Designing a nanobody against aphid eIF2D

The surface this nanobody covers is made of two short helical stretches and neighbouring loops, where hydrophobic side chains lie among lysines. It belongs to eukaryotic translation initiation factor 2D (eIF2D) from the aphid Schizaphis graminum. All structures and outcomes here are predictions from a structural model, plausible but untested by experiment.

Target sequence: MHRTEISVLNTDTKKNLKKKINNIEMTVNNRSGNKKVTLVNNLELYGVDVLKFSKECQHGVAASTTINDIPNAQNRQVQIQGSQVPFVYKLLTDQYKIPAKFIRGHETYIKKQKK

Starting nanobody: QVQLQESGGGLVMTGGSLRLSCAVSGRTSSIYTVAWFRQAPGKEREFVSGMILIDDITYSADSVKDRFTISRDKTKNTVYLQMNSLKPEDTAVYYCAASTRILGPPNATVGLFDYWGQGTQVTVSS

Folding the sequences together gives this model.
Amino acid sequence: MHRTEISVLNTDTKKNLKKKINNIEMTVNNRSGNKKVTLVNNLELYGVDVLKFSKECQHGVAASTTINDIPNAQNRQVQIQGSQVPFVYKLLTDQYKIPAKFIRGHETYIKKQKK
Amino acid sequence: QVQLQESGGGLVMTGGSLRLSCAVSGRTSSIYTVAWFRQAPGKEREFVSGMILIDDITYSADSVKDRFTISRDKTKNTVYLQMNSLKPEDTAVYYCAASTRILGPPNATVGLFDYWGQGTQVTVSS
């Protein structure tokens, strides 16, 4: 039997960085202009129904959502208009009960969000 | 392919104990969650206890969490269910199930498990 390491493989870089693709990842990208989108990957690996999750985000932050098929990926990505990492993190941990160790993208971004 | 084989079921008196085993074989490198479900006659299959294999994170249904413990032997591909203080309502066929997903408590549902064993009968008598 093979054990899969969590998020950061046996390194002191787990604070900042590169991790196995088996974590839920949240990123905020700039679109053209000043518009931002929040991308959430690997939800289906954790048993999350992306259709239901997308609707919860849409209603919770009053923003449009899209479900993207990612080439060569085994699960779909949810895209949310705006910078929505704090909402997404709380939804995943409080409602979906996903342990924080399996979620990436909230540590640094939440601090910036307070500005 | 992944194969699961349960063993350890049987007849036991109220208050007794049993340990179930689930041998996991085949292409096991992508299995992240193993769980026990049970089905009593005339009832739907229900979740009992589960383990996320990455860090051996365990969780159990409220009805059994003080009496049942899921564990595994890290040197074998075997997951166990230790059942203590057994009651007649624990009578059921117990199934081992495995998933390629990392499933916590809200997602411990039948439809999210990809592989199933054939079941082992547990009967608890007065």

Residues are numbered sequentially along each chain, not by an antibody scheme. Every mutation is in the binder, and each mutant is compared with the template, the best design so far.

1. What does R101P do in CDR3? Prediction: The mutant ranks worse. Binder R101 rests against target L45 and hydrogen-bonds to the backbone of target E44, whereas the mutant has no reliable pose. Proline cannot make that bond, and its ring may bend the loop unfavorably.

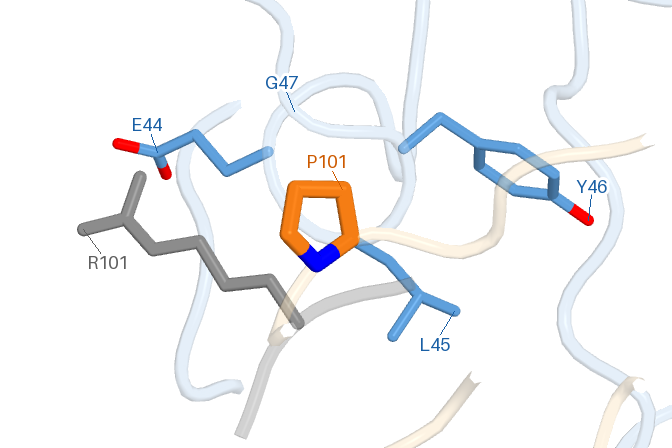
R101P near target E44, L45, Y46 and G47, with the old side chain gray, the new one orange and target residues blue. Dashes in these pictures mark polar contacts in a single prediction; the description keeps to bonds found in a majority of the models.

2. How does I57W in CDR2 fare? Prediction: It is expected to hurt. Binder I57 lies against the ring of target F102. With tryptophan, the model finds no convincing placement for the binder, perhaps because the much larger side chain does not fit.

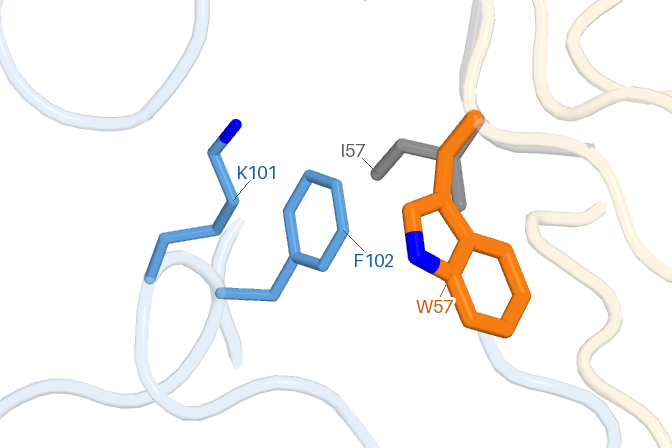
I57W laid onto the earlier pose, beside target K101 and F102.

3. What follows from D55L, also in CDR2? Prediction: Affinity falls in the model. Binder D55 forms a salt bridge with target K101, and with leucine the pose becomes uncertain. A neutral side chain presumably leaves the lysine without its charged partner.

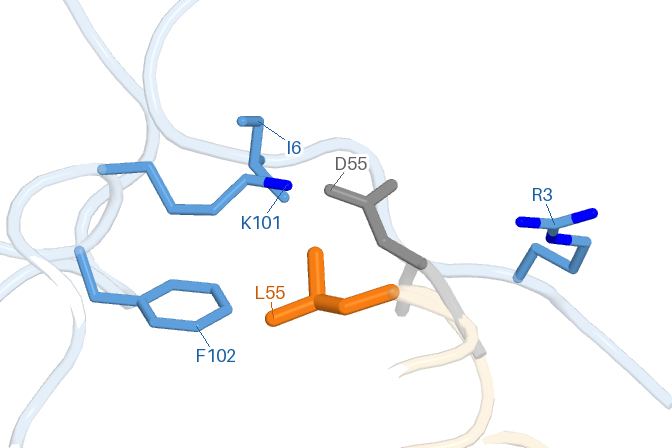
D55L laid onto the earlier pose, near target I6, K101 and F102.

4. What if I31L, I54V and N107Q are made together? Prediction: This mutant is expected to be a far stronger binder and becomes the template. Binder position 31, in CDR1, has no lasting target contact either way, and V54 touches target I6 and F102 as I54 did. In CDR3, Q107 stays against target G47 but hydrogen-bonds to the backbone of target Y96, where N107 used that of Y46. Binder I102 also gains contact with target F102. This mutant alone cannot divide the credit among its mutations.

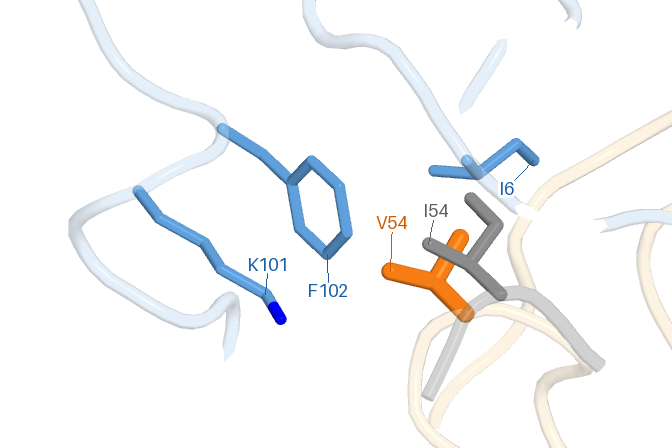
I54V near target I6, K101 and F102, with the old binder laid onto the new pose.

5. How does R101L compare? Prediction: It is predicted to boost binding and is carried forward. In this template, binder R101 only leans on target L45, a job leucine can do without bringing a charge against a hydrophobic group. The binder shifts, its Y32 and V54 leaving target I6 and its T28 losing a hydrogen bond to the backbone of target L9. Those contacts appear dispensable.

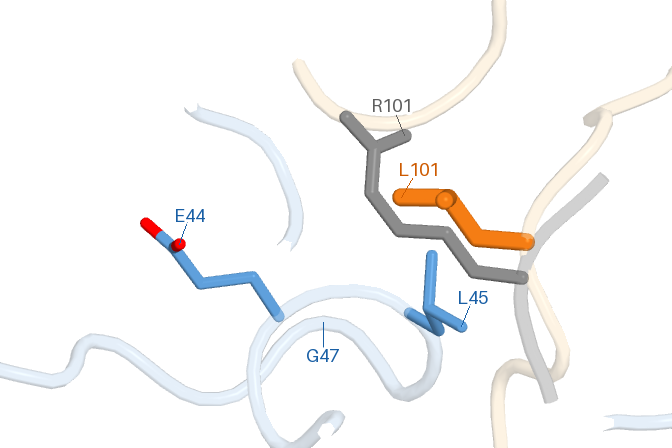
R101L beside target E44, L45 and G47.

6. What about L101F at the same position? Prediction: The mutant ranks far worse. Binder L101 sits against target L45, but phenylalanine yields no dependable pose. Being hydrophobic seems insufficient: the spot accepts flexible arginine and leucine, and may lack room for a broad, rigid ring.

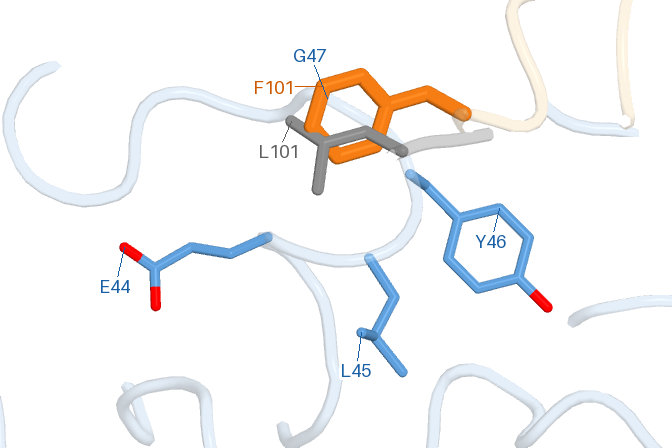
L101F near target E44, L45, Y46 and G47.

7. What is the effect of V54K in CDR2? Prediction: Predicted affinity falls sharply. Binder V54 touches target I21 and F102, while lysine keeps only I21. The pose moves, and binder I102 loses target F102 too. A positive charge probably suits neither this hydrophobic patch nor the target lysines around it.

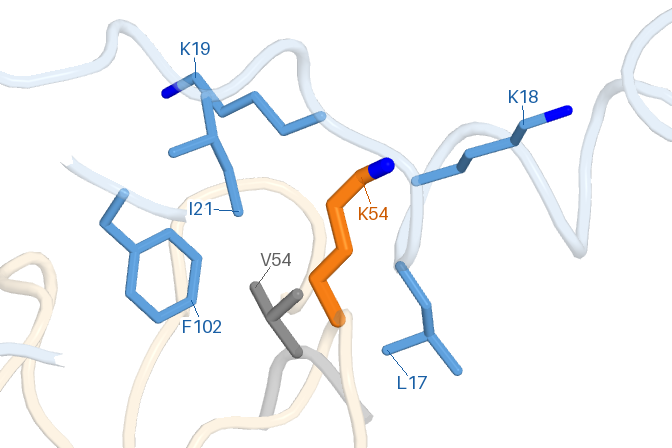
V54K near target K18, K19, I21 and F102.

8. What happens when Q107N restores the original residue? Prediction: The mutant is expected to be a much weaker binder. Shorter by one carbon, asparagine hydrogen-bonds to the backbone of target Y46 instead of Y96 and loses contact with G47. The binder moves, regaining contacts with target I6 and L9, while its I102 leaves target F102. This single reversal suggests that glutamine's reach matters and contributes to the gain in mutant 4.

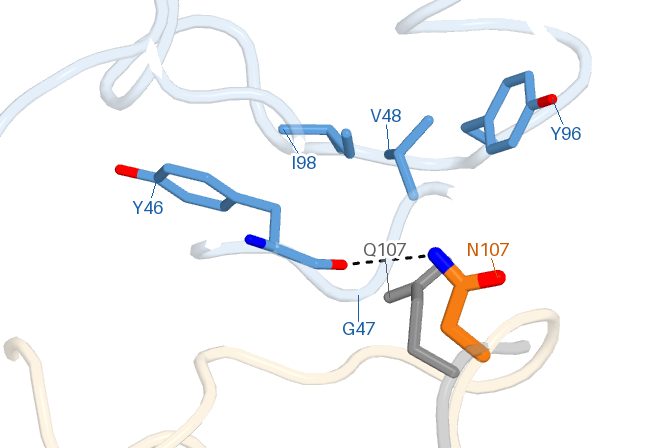
Q107N among target Y46, G47, V48, Y96 and I98.

9. Does I102V in CDR3 make a difference? Prediction: It ranks about level, so the template stays. Like isoleucine, valine touches target I21 and Y46 and keeps a backbone-to-backbone hydrogen bond with target L45. It loses target F102, but the pose adjusts and binder Y32 hydrogen-bonds to the backbone of target K20. Loss and gain may cancel.

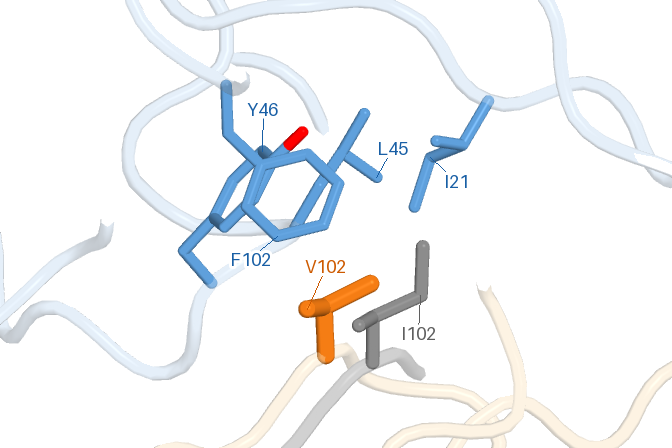
I102V among target I21, L45, Y46 and F102.

10. How does L112P, further along CDR3, turn out? Prediction: It is expected to hurt badly. Binder L112 only grazes target G47, and proline makes no steady contact as the pose shifts. So small a loss hardly explains the result, and proline may instead distort the loop.

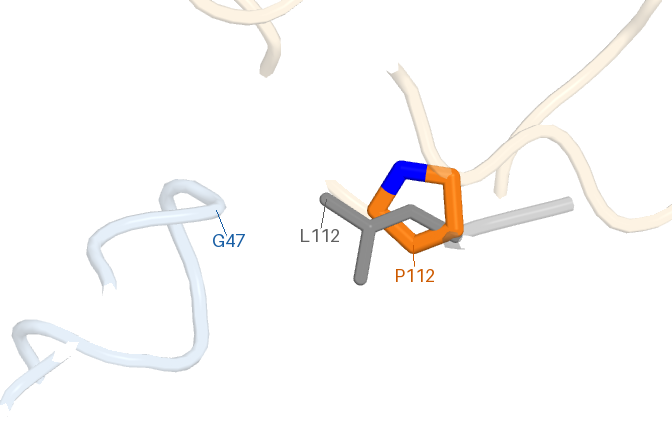
L112P near target G47.

11. What does I52T do in CDR2? Prediction: It is predicted to diminish binding greatly. Binder I52 presses on target F102, while the smaller, polar threonine has no stable target contact. Binder I57 and I102 also come off that ring as the pose changes, and new CDR1 contacts with target I6, L9 and T11 do not compensate. I52 likely anchors a hydrophobic cluster around target F102.

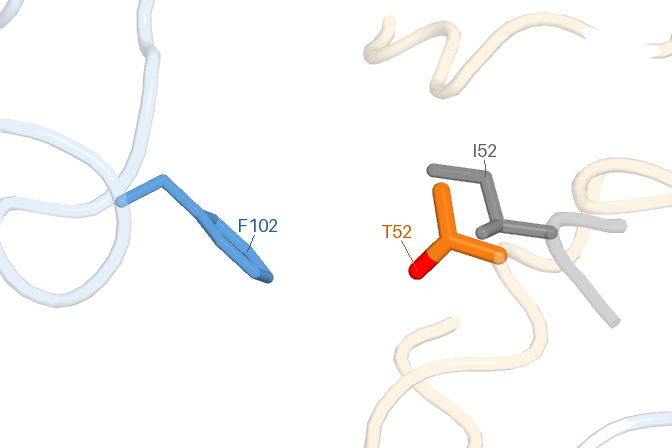
I52T beside target F102.

12. What comes of Y32I in CDR1? Prediction: The ranking is essentially unchanged, and the template keeps Y32. Both side chains rest on target I21, so in this template a hydrophobic surface seems sufficient, with or without a ring.

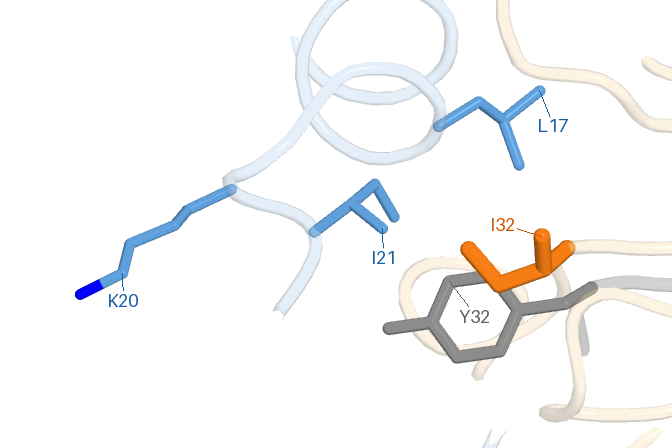
Y32I near target L17, K20 and I21.

13. And G26I, also in CDR1? Prediction: Predicted affinity holds about steady, and the mutation is not kept. Binder G26 just brushes target T4, whereas isoleucine reaches target I6 in a shifted pose. An added contact on this part of the target apparently counts for little.

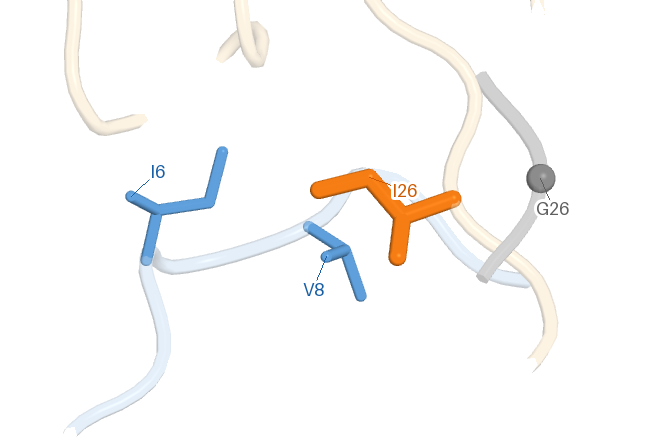
G26I near target I6 and V8, with the old binder laid onto the new pose.

14. How does I102A fare? Prediction: It is expected to help and enters the template. Alanine gives up target I21 and F102 but keeps Y46 and the backbone hydrogen bond with L45. The binder resettles, with its Y32 bonding to the backbone of target K20 and its L53 meeting target K19. Valine gains the first of these contacts without ranking better, so alanine's smaller size may allow a further adjustment that pays off.

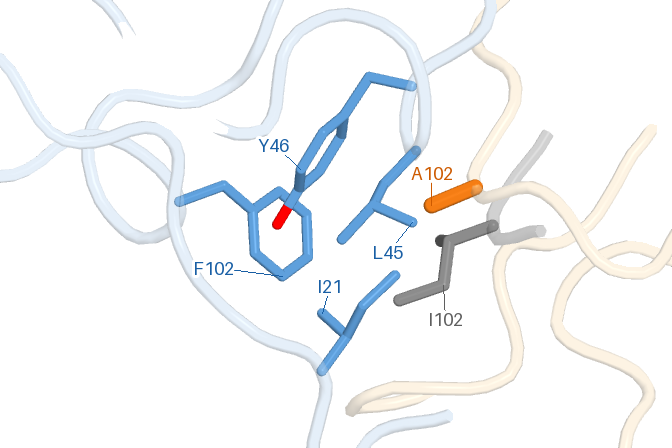
I102A among target I21, L45, Y46 and F102.

15. What does G104F do in CDR3? Prediction: Predicted affinity rises, and the mutation is kept. Binder G104 has no steady target contact, but phenylalanine nestles against target Y46, I98, P99 and F102. Binder Q107 also gains side-chain contact with target Y96. The ring probably fills a hydrophobic hollow that glycine leaves empty.

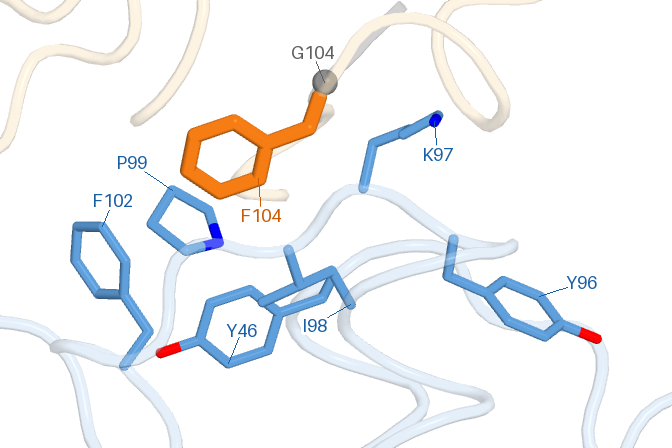
G104F among target Y46, Y96, I98, P99 and F102.

The best design overall is mutant 15, which carries I31L, I54V, R101L, I102A, G104F and N107Q. It has a confidently modelled interface and is expected to be a far stronger binder than the starting nanobody.

Final sequence: QVQLQESGGGLVMTGGSLRLSCAVSGRTSSLYTVAWFRQAPGKEREFVSGMILVDDITYSADSVKDRFTISRDKTKNTVYLQMNSLKPEDTAVYYCAASTLALFPPQATVGLFDYWGQGTQVTVSS

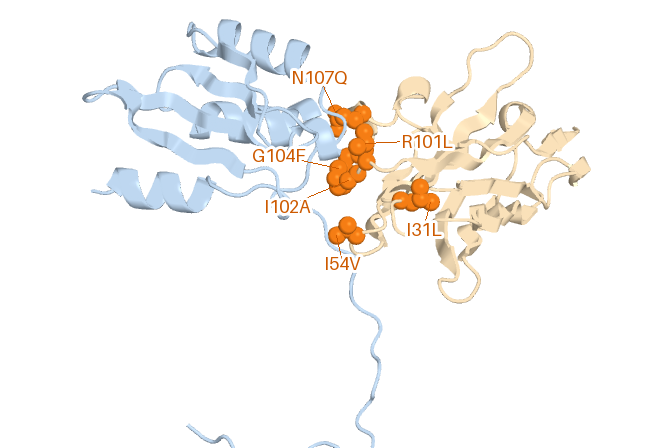
The whole final complex, with the target pale blue, the binder pale orange and side chains that differ from the start as orange spheres.

What does this target want from a binder? The predictions favor hydrophobic cover for target F102 and its neighbours: aliphatic side chains at binder positions 52, 54 and 57, and an aromatic ring at 104 that also reaches target Y46, I98 and P99. Near target L45 and Y46 they favor leucine at binder 101 and a small residue at 102, whose backbone pairs with that of L45.

Among polar contacts, they favor binder Q107, long enough to reach the backbone of target Y96, and an acid at binder 55, which in the final design pairs with both target K18 and K101. CDR1 adds hydrogen bonds to the backbone of target K19 and K20.

The predictions argue against proline at binder 101 or 112, bulky rings at 57 or 101, polar or positive side chains at 52 or 54, removing the charge at 55 and shortening 107. Extra contacts around target I6 and L9 bring no predicted benefit.